Client: My target is an HMA domain-containing protein. The site mixes exposed hydrophobic side chains with charged ones, mostly on loops, so a binder has to cover greasy surface while accommodating the charges beside it.

Target sequence: MKKHFKLIDLDCANCAAKMEAAIKKLDGVHDATVSFMTQKLTLDADDTRFDEILNEVVKVCKKVEPDCTIVR

Starting minibinder: SEEEVREAAENFYELVAKMANLADKVESASDRDERRRYRRKLEKDLRKAEEYAEMLTKIYRRQGMYREAREIIRAYDRIEERAEDVLANN

Predicted complex (target, then binder):
Amino acid sequence: MKKHFKLIDLDCANCAAKMEAAIKKLDGVHDATVSFMTQKLTLDADDTRFDEILNEVVKVCKKVEPDCTIVR
Amino acid sequence: SEEEVREAAENFYELVAKMANLADKVESASDRDERRRYRRKLEKDLRKAEEYAEMLTKIYRRQGMYREAREIIRAYDRIEERAEDVLANN
């Protein structure tokens, strides 16, 4: 399942790269893209566990970039 | 892609408009804690705007879109000058 999410307060391209790398390591994530320029997350993950994986993505992003918010 | 570049430029100009409003709020703040909060937001947005301007001008120049690149630079220089003045005096 592939979904797009807006990001609020993603402050730099290096921050985006760190978030993207962290999300890609999560179990059940097939691919992830975090774009500073468009302020968007694209998440491709297991259909049946997508909401569970998204919750883990939110936790990881908060740890890496506390000021950045994923708009659900 | 062409759509992504257009969206990024829109994000940049929206940020510049937000920064102009933040600069006004810093100047008009009556409470010291409120002014410090707005100052921090403006400082963060200034660094973000610089990064957008650098990335967008590189993209536009590579595509031969020199007018668009100059518009980005002018908008950034104007807001940078405004922000630096406000931060230095408040």

Consultant: All structures and outcomes here are computed rather than measured, and real binding may differ. The binder's first helix lies against target M37, T38 and K40. Its second covers target F36 and M37 and reaches the L10 to A13 stretch and D67.

Client: Does binder affinity go up or down with E to Q at position 4, E to H at 7, K to E at 48 and E to R at 51?

Consultant: Far down, by prediction. Binder E4 and E7 originally touch target T38, with E7 also pairing with target K40, while binder K48 and E51 hydrogen-bond to the target backbone. The mutant has no reliable placement. The charge reversals are plausible culprits, but neither is isolated.

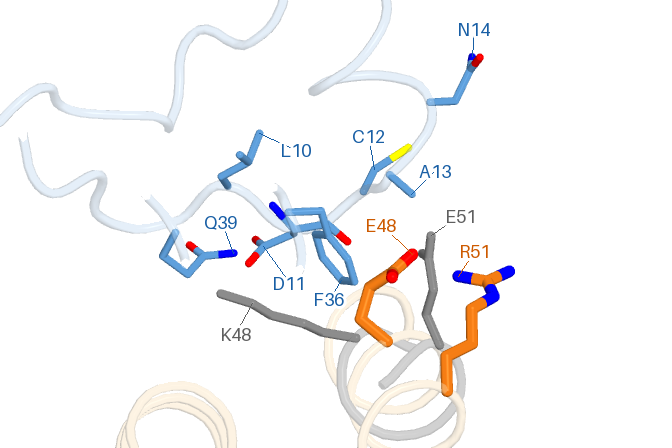
K to E at 48 and E to R at 51 near target L10, A13 and F36, with old side chains gray, new ones orange and target residues blue. Each close-up shows one of several predicted models, with close polar atoms joined by dashes; some don't hold up in repeat predictions, and the text doesn't count them.

Client: Is binding worse or better with Y to F at position 52 and M to L at 55?

Consultant: Better, as modelled, so this becomes the running best. Both positions still cover target F36 and M37, although removing the hydroxyl costs hydrogen bonds to their backbone. Binder N11 gains a hydrogen bond to the target T38 backbone, and binder K48 a salt bridge to target D11. Hydrocarbon may suit this patch, though either mutation could be responsible.

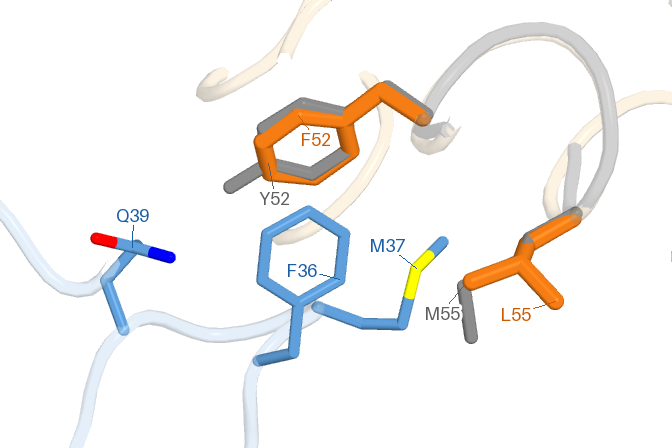
Y to F at 52 and M to L at 55 beside target F36, M37 and Q39.

Client: Evaluate the effect of E to Q at position 7 with L to F at 56.

Consultant: Predicted affinity decreases sharply. Glutamine lacks the charge for binder E7's salt bridge to target K40, and phenylalanine may crowd target M37 where leucine fits. Without a dependable bound structure, both explanations remain inferences.

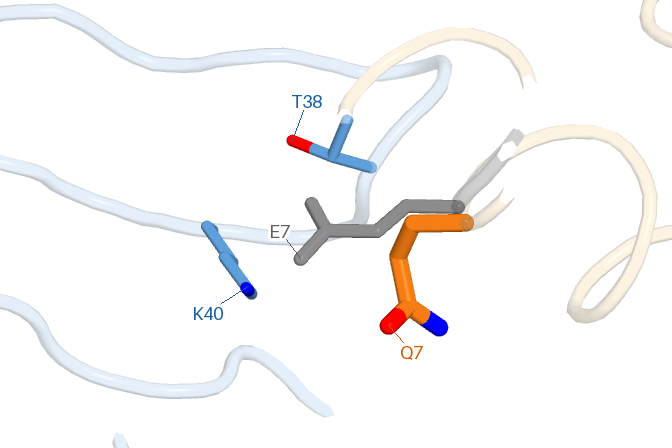
E to Q at 7 beside target T38 and K40.

Client: Before I order F to I at position 52, does it hurt binding?

Consultant: Yes, binding is expected to suffer. Isoleucine keeps target F36 but loses M37, suggesting that it cannot span the patch as the ring does. Binder N11 also loses its hydrogen bond to the target M37 backbone, and binder K48 its salt bridge to target D11.

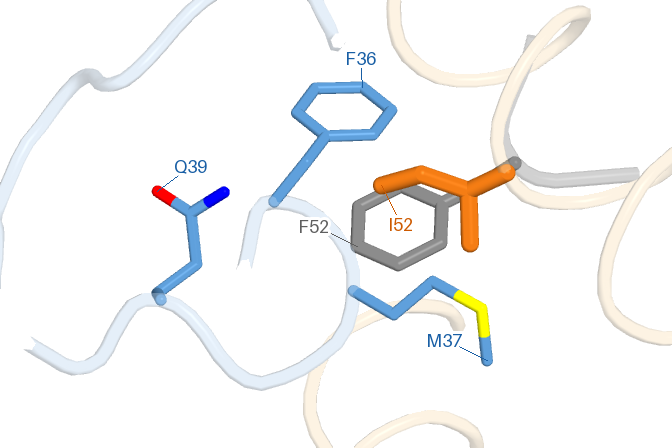
F to I at 52 beside target F36, M37 and Q39.

Client: Which way does affinity move with E to G at position 7, A to Y at 8, K to E at 44 and L to I at 56?

Consultant: Steeply down in the prediction, with no convincing complex. In the running best, binder E7 pairs with target K40, binder K44 with target D11 and D67, and binder A8 and L56 touch target M37. Glutamate at 44 probably repels those aspartates, but the other mutations could contribute.

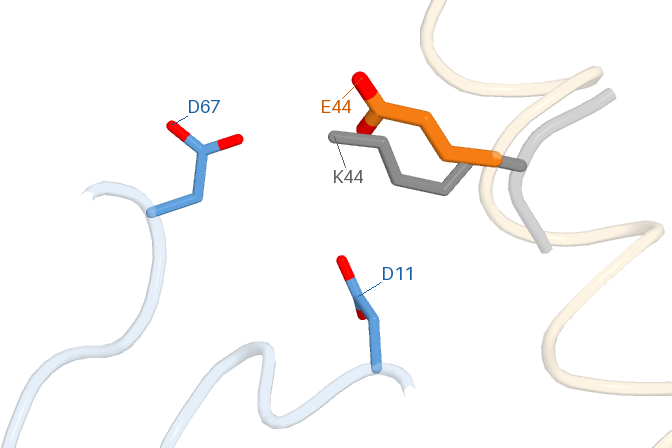
K to E at 44 near target D11 and D67.

Client: Is binding better or worse with K to S at position 48?

Consultant: Much worse, as computed. The lysine lies along target D11 and F36, forms a salt bridge with D11, and hydrogen-bonds to Q39 and the L10 backbone. Serine reaches only target D11, touching it and bonding to its backbone. Lysine's length and charge apparently tie the acidic and hydrophobic patches together.

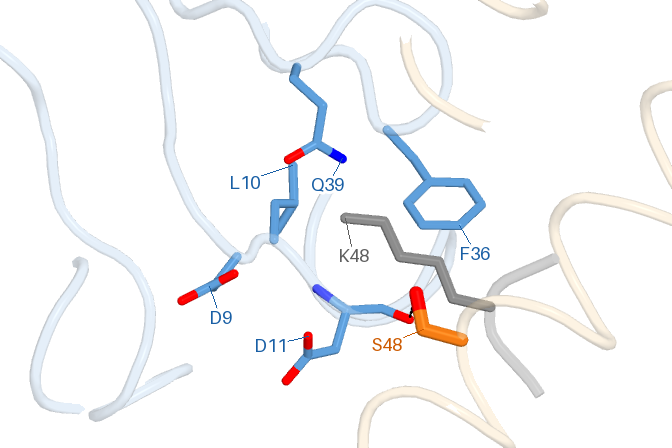
K to S at 48 among target L10, D11, F36 and Q39.

Client: Assess K to R at position 41.

Consultant: Predicted affinity increases greatly, making this the running best. The lysine has no lasting target contact, whereas arginine rests against target D9 and forms salt bridges with D9, D11 and D67. Its broad guanidinium group probably suits clustered carboxylates. The gain comes even though binder K44 and K48 lose their salt bridges to target D11, and binder D45 now sits near the like charges of target D9 and D11.

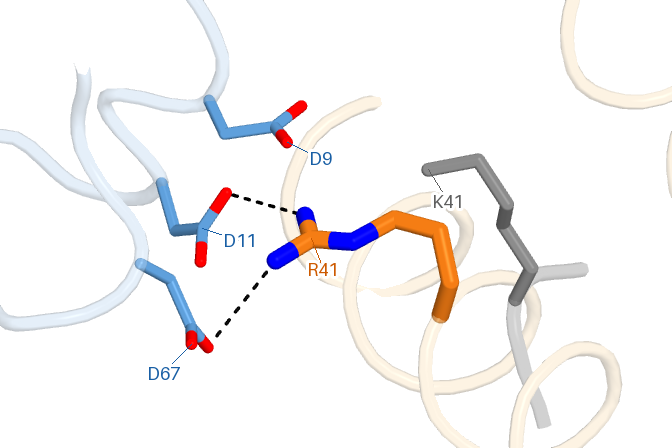
K to R at 41 near target D9, D11 and D67.

Client: Would it hurt to order E to T at position 4, N to S at 11, K to R at 48 and E to L at 51?

Consultant: Yes, modelled binding suffers badly, and the mutant's placement is uncertain. Binder E4 normally touches target T38, while binder N11, K48 and E51 all hydrogen-bond to the target backbone. Such bonds need precise reach, and leucine's side chain cannot make them, which may explain the combined loss.

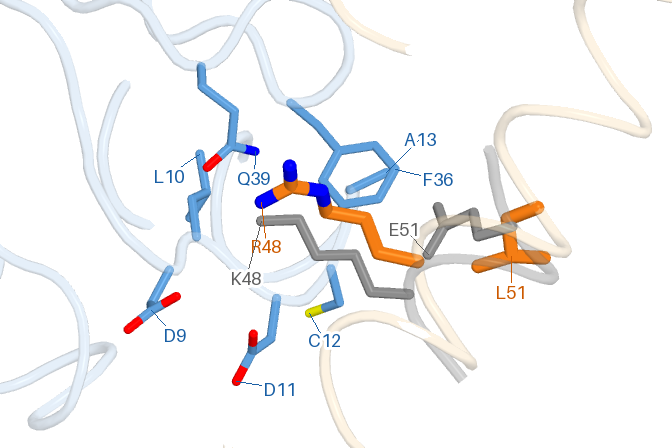
K to R at 48 and E to L at 51 near target L10, A13 and F36.

Client: I'd welcome your opinion on N to T at position 11, R to H at 41, E to F at 51 and F to Y at 52: up or down?

Consultant: Expected affinity goes far down. These mutations disturb the backbone bonds to target M37, T38 and A13, the arginine facing the target's aspartates, and the ring on target F36 and M37. No trustworthy arrangement emerges, so I cannot apportion the loss.

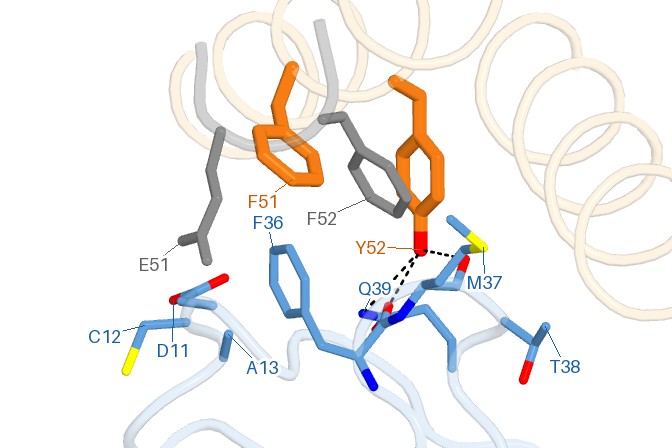
F to Y at 52 and E to F at 51 near target A13, F36 and M37.

Client: Is binding worse or better with R to E at position 6 and E to D at 51?

Consultant: Far worse, by prediction. Position 6 has no persistent target contact either way. The shorter aspartate keeps target A13 and F36 but loses C12. Binder K48 regains its salt bridge to target D11, but binder N11 loses its bond to target T38, and target D9 loses its pairing with binder K18 and packing with binder R41.

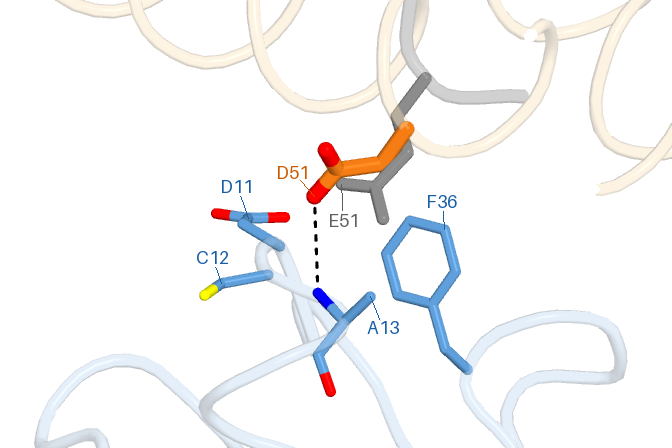
E to D at 51 beside target C12, A13 and F36.

Client: Evaluate A to G at position 8, A to V at 17, L to I at 55 and A to R at 88.

Consultant: Computed affinity increases, and all four join the running best. Binder L55 by now touches only target F36, whereas isoleucine reaches M37 too. Glycine at 8 only grazes target M37, positions 17 and 88 make no regular contact, and binder R40 gains a salt bridge to target D67. Fuller coverage at 55 may help, but it is not tested alone.

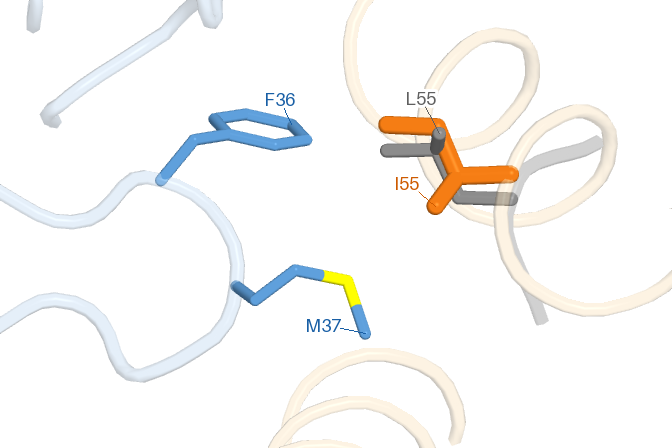
L to I at 55 beside target F36 and M37.

Client: Before L to T at position 56 goes on the order sheet, does it hurt?

Consultant: Yes, predicted binding suffers severely. Threonine still touches target M37, but being smaller and polar, it probably covers it less well. Binder N11 loses its bond to target T38, and binder R40 and R41 their salt bridges to target D67.

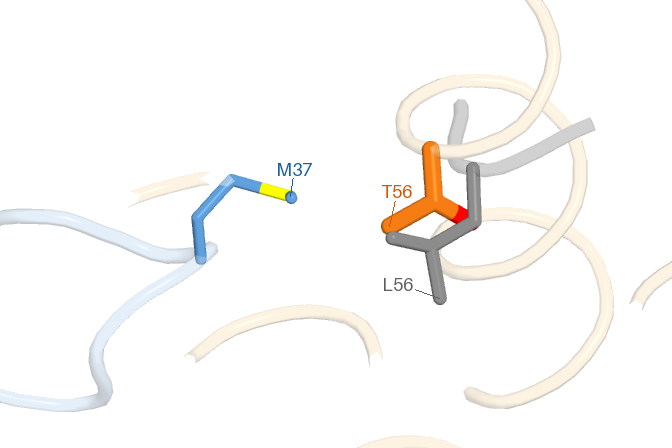
L to T at 56 beside target M37.

Client: Does R to H at position 40 push affinity up or down?

Consultant: Neither direction, the prediction suggests, so arginine stays. Histidine gives up the salt bridge to target D67, perhaps cheaply because binder R41 and K44 also serve that aspartate.

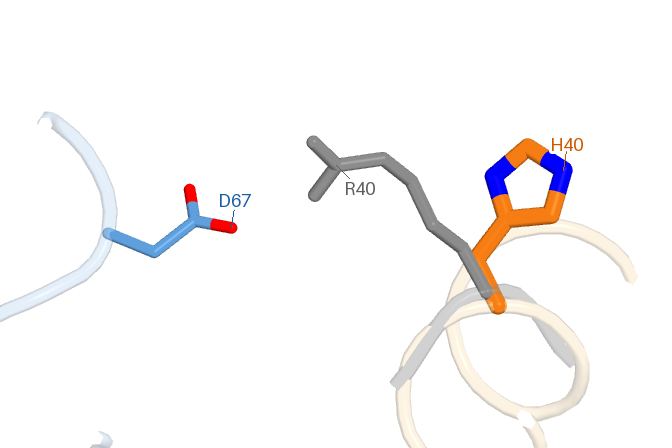
R to H at 40 near target D67.

Client: Is binding worse or better with R to D at position 32 and Y to A at 38?

Consultant: Neither; modelled binding is about unchanged, and the running best stands. These second-helix positions hold no stable target contact before or after.

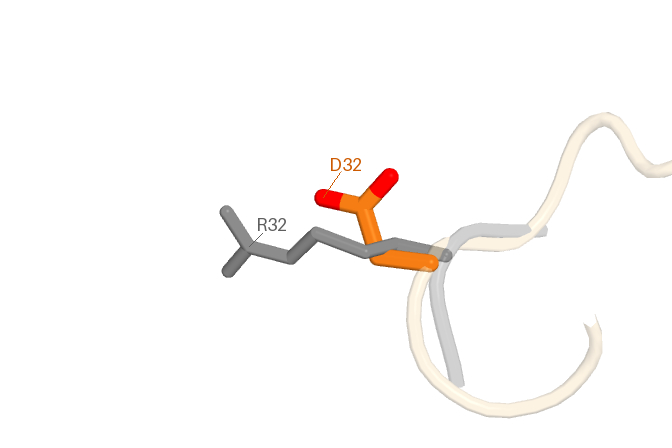
R to D at 32, with no target residue close enough to draw.

Client: What is the effect of E to D at position 51 alone?

Consultant: Predicted affinity decreases. Aspartate again keeps the backbone bond to target A13 but loses C12, so glutamate's extra methylene seems useful. Binder K48 regains its salt bridge to target D11, but binder N11, K18 and R40 lose their links to target T38, D9 and D67, respectively.

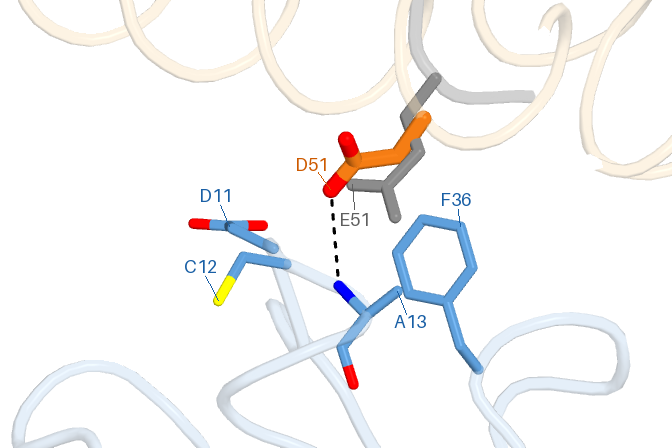
E to D at 51 near target D11, C12, A13 and F36.

Client: Would ordering E to Q at position 10 hurt binding?

Consultant: No, it is expected to be essentially neutral, and it is not carried forward. Neither side chain at this first-helix position consistently meets the target.

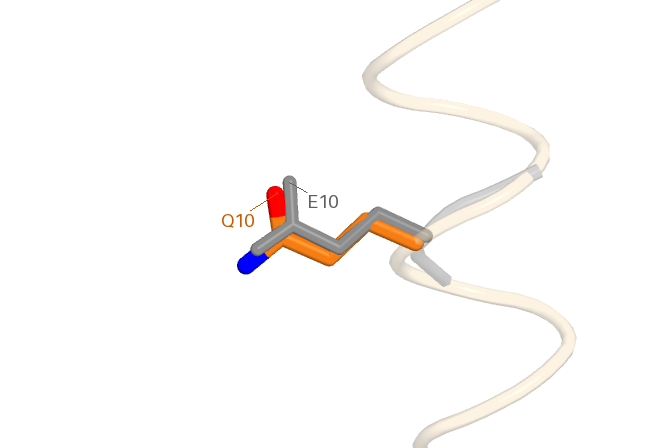
E to Q at 10, with no target residue close enough to draw.

Client: Which design comes out best overall?

Consultant: The one with G8, V17, R41, F52, I55 and R88. Its interface is confidently modelled, and its predicted binding is far better than the start's.

Final sequence: SEEEVREGAENFYELVVKMANLADKVESASDRDERRRYRRRLEKDLRKAEEFAEILTKIYRRQGMYREAREIIRAYDRIEERAEDVLRNN

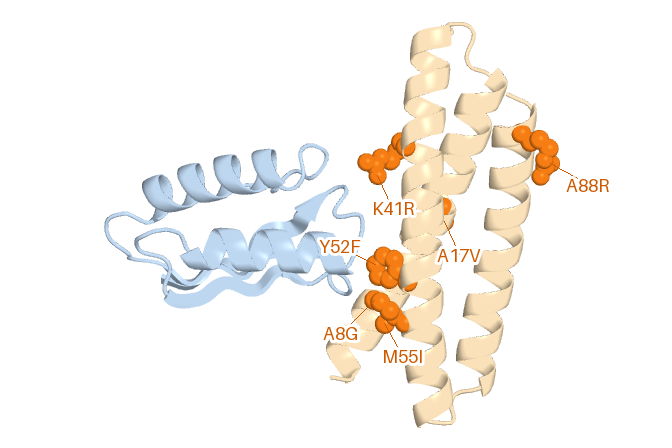
The whole final complex, with the target pale blue, the binder pale orange and side chains that differ from the start as orange spheres.

Client: So what does this target want from a binder?

Consultant: The predictions favor long, positive side chains facing target D9, D11 and D67, especially arginine at binder position 41, with lysine at 48 reaching across to target F36 and Q39. Over target F36 and M37, they favor an aromatic ring at binder position 52 and aliphatic side chains at 55 and 56. Glutamate at 51 suits target C12 and A13. Binder E7's salt bridge and N11's backbone bonds look worth keeping, though neither is tested alone, while positions 10, 32, 38 and 40 tolerate the mutations tried. The predictions argue against shortening 48 or 51, removing the ring at 52, putting a small polar residue at 56, or replacing several polar anchors at once.